Student: Which surface does this minibinder cover? The target is the large ribosomal subunit protein uL24c from Pyropia yezoensis.

Target sequence: MKGPSKTTKNNTKIKLKKGDLVQVISGSDKTKTGEIIAIIYKTNKVIVKGINLKVKHKKPQQEGETGEIIKFEAPIHTSNVMLFSEQNNIASRSSVIINDKGQKIRKLKKTGELIK

Starting binder sequence: GEDDMPAEPEELLEEARKTLKELKEEGYSEDDLKVALKYARGQIYMEGAKTKKEVRRLLREFMEEQ

The predicted pose of the binder on its target:
Amino acid sequence: MKGPSKTTKNNTKIKLKKGDLVQVISGSDKTKTGEIIAIIYKTNKVIVKGINLKVKHKKPQQEGETGEIIKFEAPIHTSNVMLFSEQNNIASRSSVIINDKGQKIRKLKKTGELIK
Amino acid sequence: GEDDMPAEPEELLEEARKTLKELKEEGYSEDDLKVALKYARGQIYMEGAKTKKEVRRLLREFMEEQ
Repeated sequence: MKGPSKTTKNNTKIKLKKGDLVQVISGSDKTKTGEIIAIIYKTNKVIVKGINLKVKHKKPQQEGETGEIIKFEAPIHTSNVMLFSEQNNIASRSSVIINDKGQKIRKLKKTGELIK
Repeated sequence: GEDDMPAEPEELLEEARKTLKELKEEGYSEDDLKVALKYARGQIYMEGAKTKKEVRRLLREFMEEQ
């Protein structure tokens, strides 16, 4: 079997994939949308481009040197996001279906859209 | 060892860059490595990674899952 994470026994099966468009459904970034750029299976978190941005001000290390601003997307838990339909402008949960070729694909429950 | 001792965030970031260079030489894609750097920053500044050993472990586990 090709399950590299060996999904820890306390992990839920993650239906989100790298590249998915998602909407944040809770917290300070609620309603914002972005593309998943990484999935962290061990902790059930995702990194979403432009979402949960943190800013760290690096102090000047020497006299006369300006500080540096470091920005990065912190991970967010998958329970705080849902797949987002641009076509219908709505967030939706999904189910897994099998297409005519026997491949597993995802279907948005609210819109019926199919995504890979 | 020294790698088990707490280090400053800047030292931890340097360890992360060193580890990512090793991973690049092992054949991981540039796009994945760029995301891994974002992940490392989050672990160091937000999630409390404190040691060089921990940073190396977290990065290798992250890249193996991608």

Tutor: Its second and third helices cover a stretch of strands and adjoining loops, where exposed isoleucines and aromatic rings lie among lysines. All structures and binding effects here are computational predictions, with no experimental measurement behind them.

Student: The first candidate combines V35A and Q66F. Binder V35, in helix 2, rests on target I37 and A38, while the terminal Q66 hydrogen-bonds to the backbone of target I39. Is this predicted to improve on the parent sequence, meaning the best design so far?

Tutor: No, it is a large step backward, with no reliable bound arrangement. Alanine offers less nonpolar surface and a phenylalanine side chain cannot make that hydrogen bond, so either substitution could be responsible.

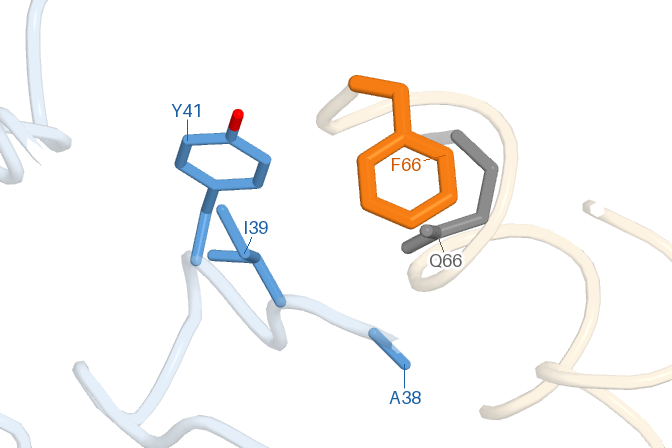
Q66F is shown with target A38, I39 and Y41, with the old side chain gray, the new one orange and the target residues blue. Throughout, dashed lines are the polar contacts of just the one model drawn; some don't hold up in repeat predictions, and the text doesn't count them.

Student: Binder E61, in helix 3, has no consistent partner on the target. Is it correct to say that E61W outperforms the parent sequence?

Tutor: Incorrect; it is predicted to underperform, and its placement is uncertain. No lost contact explains this, though a negative charge near target K42 may be useful.

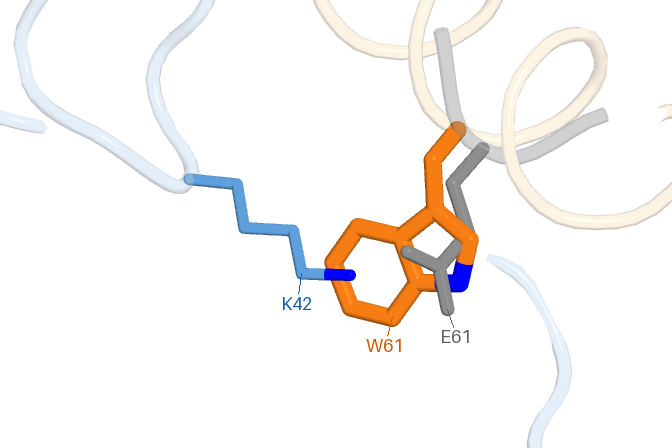
E61W is shown with target K42.

Student: Binder E65, in helix 3, lies against target Y41, and Q66 bonds to the target backbone. How would E65M with Q66L change the interaction?

Tutor: It would be expected to weaken it greatly, and no dependable pose emerges. Both new side chains are nonpolar, which suggests this end of the binder needs polar groups, but their effects cannot be separated.

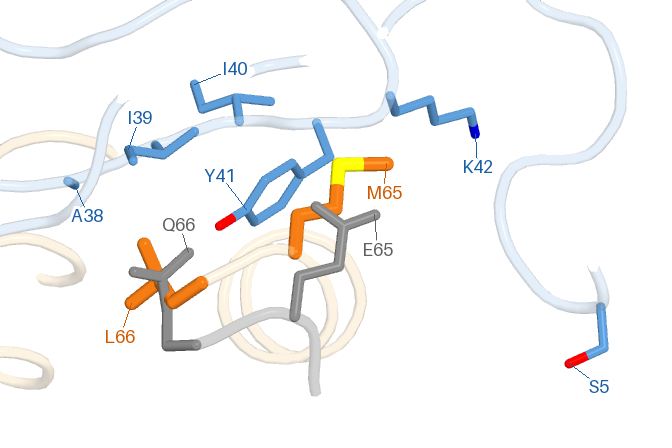
E65M and Q66L are shown with target residues including I39, Y41 and K42.

Student: Any binding penalty from E61K with E65R, replacing the unpartnered glutamate and the one against target Y41?

Tutor: Yes, a heavy predicted penalty, with no clear docking position. Reversing both charges may make helix 3 repel the region around target K42.

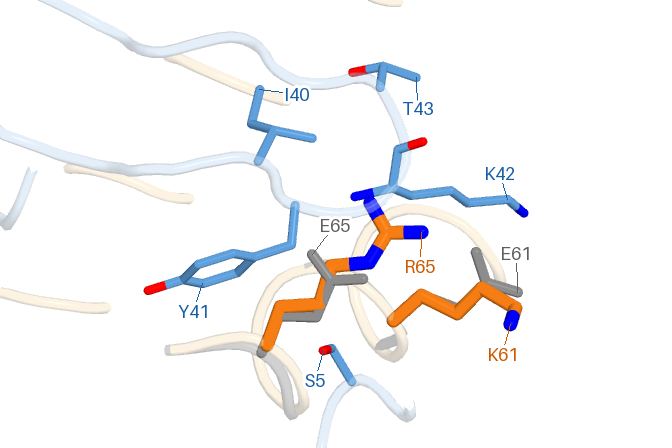
E61K and E65R are overlaid on the parent's pose beside target I40, Y41, K42 and T43.

Student: Does E61Y alone, again replacing the glutamate without a steady contact, make the binder stick better?

Tutor: No, predicted binding is worse, and the complex is poorly defined. Tyrosine, tryptophan and lysine all remove the acid, so lost charge is a plausible common cause.

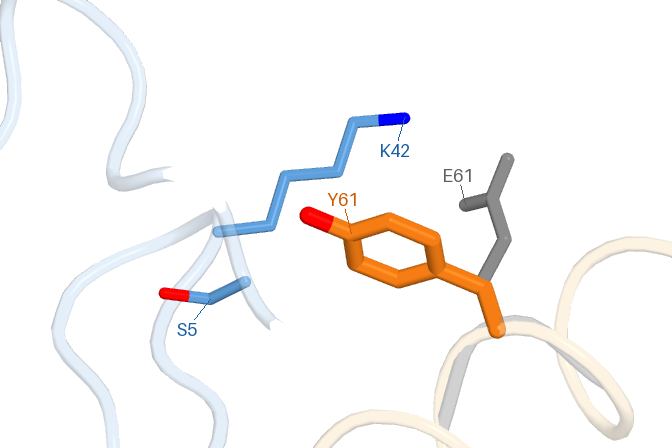
E61Y is overlaid on the parent's pose beside target S5 and K42.

Student: Binder Y39, in helix 2, sits on target I40 and I47, and F62, in helix 3, covers target A38. Judge Y39M with F62K: does binding drop?

Tutor: Yes, modelled binding drops sharply, leaving no trustworthy pose. The rings probably shield this nonpolar patch better than flexible or charged replacements, though neither is tested alone.

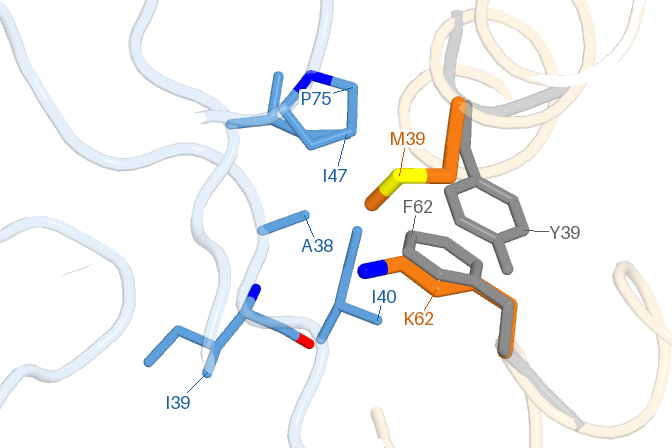
Y39M and F62K are overlaid on the parent's pose with target residues including A38, I40 and I47.

Student: Binder M46, in helix 2, leans on target K54 and F72. Is M46A predicted to be an improvement?

Tutor: No, a step backward. Its contacts cannot be assigned with confidence, but alanine is presumably too short to reach the ring and the lysine's hydrocarbon stem.

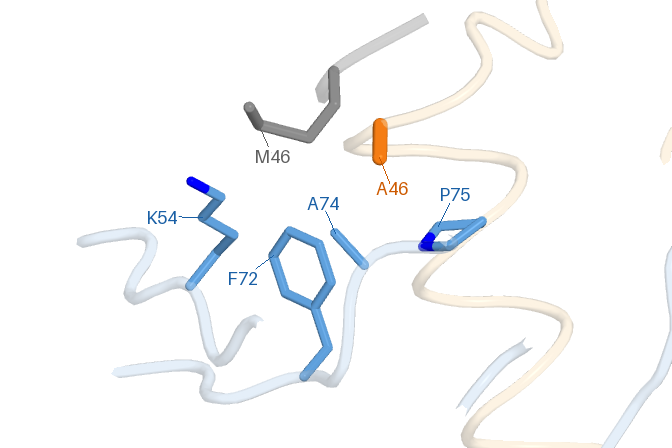
M46A is shown with target K54, F72, A74 and P75.

Student: E65K changes only the glutamate against target Y41. Is it fair to say it outperforms the parent sequence?

Tutor: No, it underperforms in the predictions and finds no settled position. This isolates binder position 65, where a positive charge may suit the neighbourhood of target K42 less well than an acid. The starting design remains the parent.

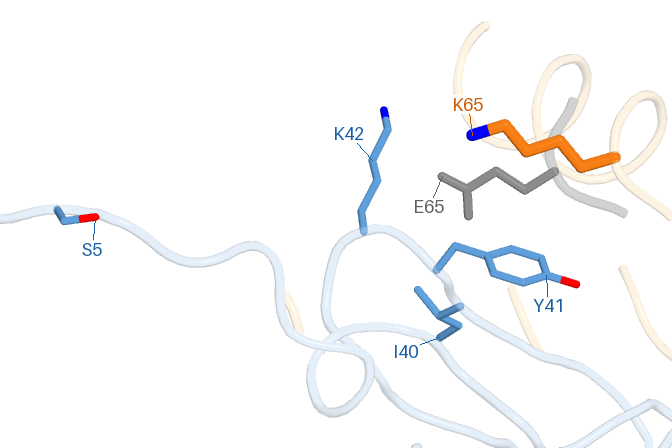
E65K is shown with target S5, I40, Y41 and K42.

Student: Binder E8 lies in a loop near the N terminus, without lasting target contact. How would E8S change the interaction?

Tutor: It is predicted to strengthen it, so E8S joins the parent sequence. Serine makes no lasting contact either, so the contacts leave this gain unexplained.

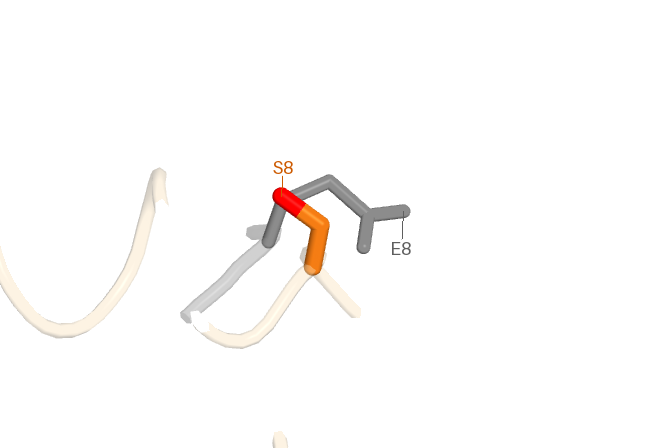
E8S is shown with no target residue close enough to draw.

Student: Any penalty from S29K, at another binder loop position with no regular partner?

Tutor: None predicted, and no bonus either, so serine stays. The lysine also finds no partner, which probably explains the tolerance. Elsewhere, binder E10 meets target Q61 without evident benefit.

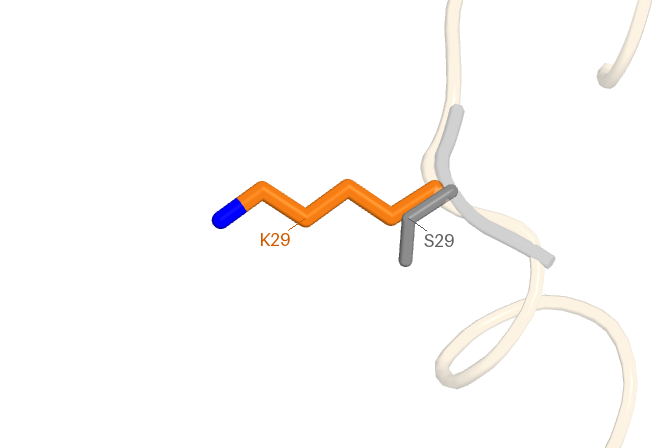
S29K is shown with the parent overlaid on the candidate's pose and no target residue in drawing range.

Student: Binder E26, in helix 1, has no stable contact, whereas F62 covers target A38. Does E26D with F62V make the binder stick better?

Tutor: No, computed binding is much worse, with no convincing placement. Both candidates that replace F62 fare very badly, suggesting that its large ring matters, but each carries another substitution.

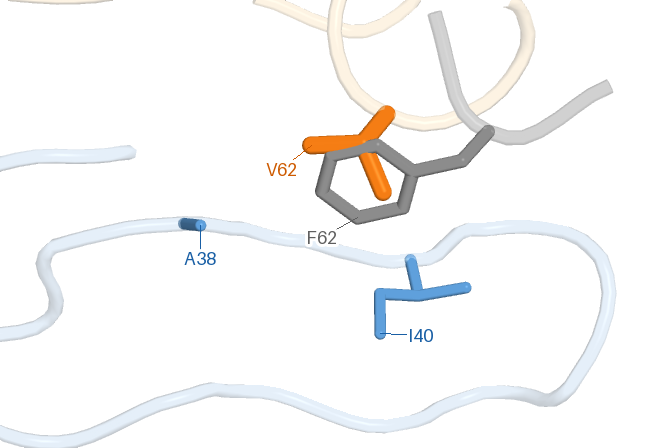
F62V is shown with target A38 and I40.

Student: Judge E26Y alone, at that same unengaged position: does binding drop?

Tutor: No, it is predicted to hold steady, and the parent is unchanged. Tyrosine reaches target M1, but a chain end may be too mobile to offer much grip.

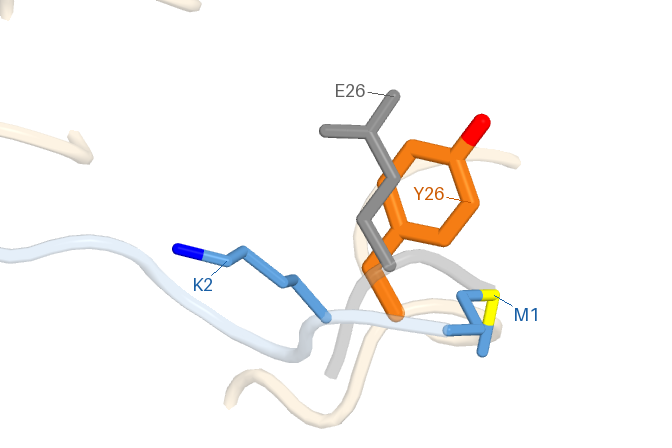
E26Y is shown with target M1 and K2.

Student: Binder G42, in helix 2, only grazes target F72. Is G42S predicted to improve on the parent sequence?

Tutor: Yes, an improvement, and it is carried forward with E8S. Serine nestles against target F72 and A74, although the salt bridge from binder E47 to target K45 disappears. A small side chain plausibly fills space that glycine leaves empty, and it may also steady the helix.

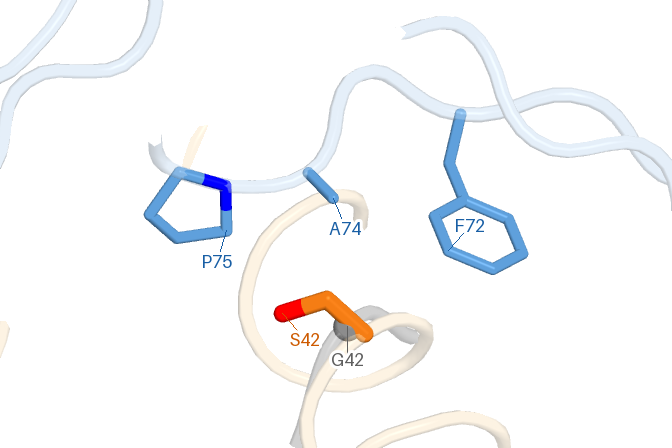
G42S is shown with target F72, A74 and P75.

Student: Returning to the unpartnered binder E26, is it correct that E26M outperforms the parent sequence?

Tutor: Incorrect; predicted performance is on par, so glutamate stays. Methionine merely brushes target P4. As with tyrosine, reaching the target's N-terminal stretch seems to add little.

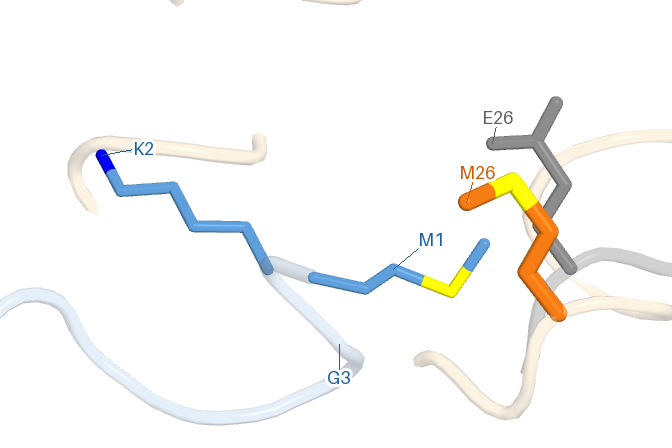
E26M is shown with target M1, K2 and G3.

Student: In helix 2, binder K38 touches target I37 and forms a salt bridge with target E73, while binder R41 lies across target I70 and F72. How would K38T with R41Y change the interaction?

Tutor: It is expected to strengthen it, and both enter the parent sequence. Threonine still touches E73 but gives up the salt bridge and I37, and the new tyrosine rests on I70 and F72. Binder E10 gains a hydrogen bond to the backbone of target K59, while binder S42 loses target A74. An aromatic ring may suit that nonpolar pair better than arginine does, but neither substitution can take the credit alone.

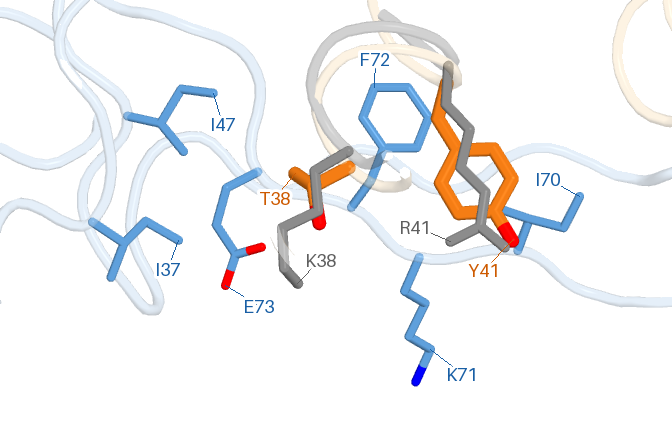
K38T and R41Y are shown with target residues including I37, I70, F72 and E73.

Student: Binder Y45, in helix 2, now contacts target K56, I70 and F72, and binder E65 still meets the target's Y41. Any penalty from Y45D with E65Y?

Tutor: Yes, a large predicted penalty, so neither is kept. Aspartate forms a salt bridge with K56 and still touches F72, but loses I70, while binder Y65 keeps the contact with target Y41. Binder T38 and S42 pick up target F72 and A74 respectively, and binder E10 loses its backbone bond. A new charge pair may be poor compensation for a broad aromatic surface, though removing the acid at position 65 could also contribute.

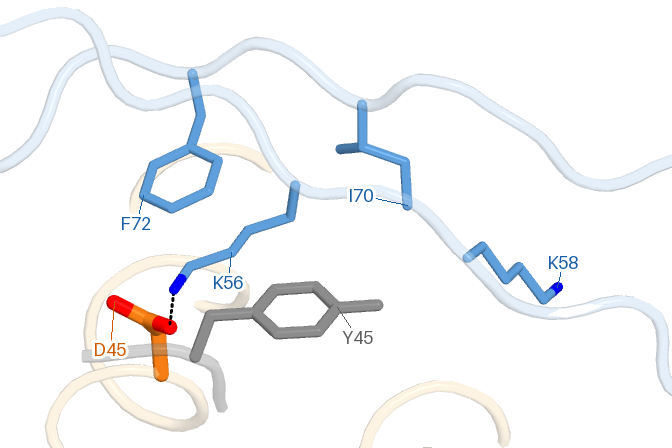
Y45D is shown with target K56, K58, I70 and F72.

Student: Binder L13, in helix 1, rests against target K58, and Q66 bonds to the backbone of target I39. Does L13F with Q66E make the binder stick better?

Tutor: No, predicted binding is far worse. Phenylalanine finds no steady contact, glutamate only skims target K18, and the binder shifts. Binder E14 and R17 form salt bridges with target K58 and E68 respectively, and binder S42 bonds to the backbone of target E73. However, binder E10, D32 and Y39 lose their respective contacts with target K59, K18 and I40. Glutamate lacks glutamine's hydrogen-bond donor, and phenylalanine may fit poorly where leucine sits, so either could unseat the binder.

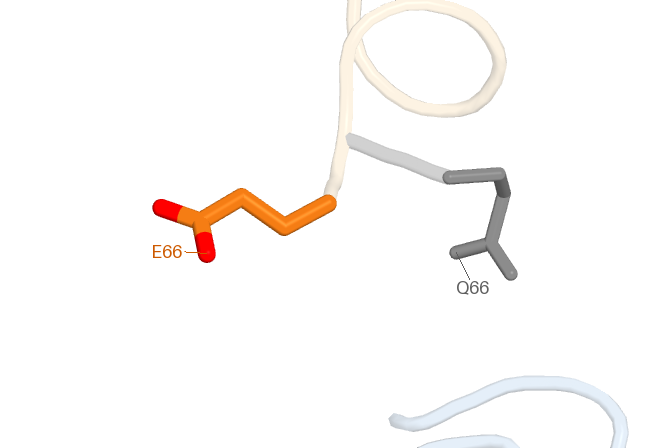
Q66E is shown with the parent overlaid on the candidate's pose and no target residue near enough to draw.

Student: Which design comes out best overall?

Tutor: The one carrying E8S, K38T, R41Y and G42S. Its predicted binding is far better than the starting design's, and its interface is modelled with confidence.

Final binder sequence: GEDDMPASPEELLEEARKTLKELKEEGYSEDDLKVALTYAYSQIYMEGAKTKKEVRRLLREFMEEQ

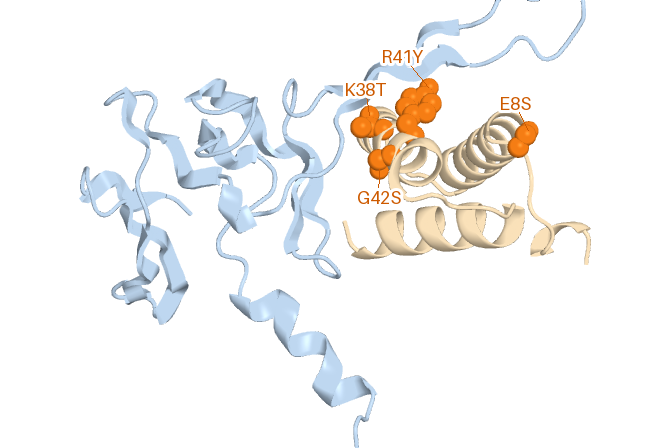
The final complex shows the target in pale blue and the binder in pale orange, with the E8S, K38T, R41Y and G42S side chains as orange spheres.

Student: So what does this target want from a binder?

Tutor: The predictions favor a helix 2 that surrounds target F72, with aromatic rings at binder positions 41 and 45, a small serine at 42 and a long nonpolar side chain at 46. The support for tyrosine at 41 comes jointly with threonine at 38. Binder V35, Y39 and F62 supply nonpolar cover for the patch formed by target I37, A38, I40 and I47.

Around that core, they favor acids facing the target's lysines: in the final model, binder D32 pairs with target K18 and binder E61 with target K42. They also favor keeping binder E65 against target Y41, and the Q66 amide at the backbone of target I39, although Q66 is only ever changed alongside another residue. From helix 1, binder E10 and L13 lie against target K58. Serine at binder position 8 helps for no visible reason, while positions 26 and 29 tolerate the single substitutions tried.

They argue against removing the helix 3 acids, shortening M46, or trading interface rings for smaller or charged side chains. Salt bridges alone are a poor guide here, since some candidates improve while losing one and others fall far behind despite forming new ones.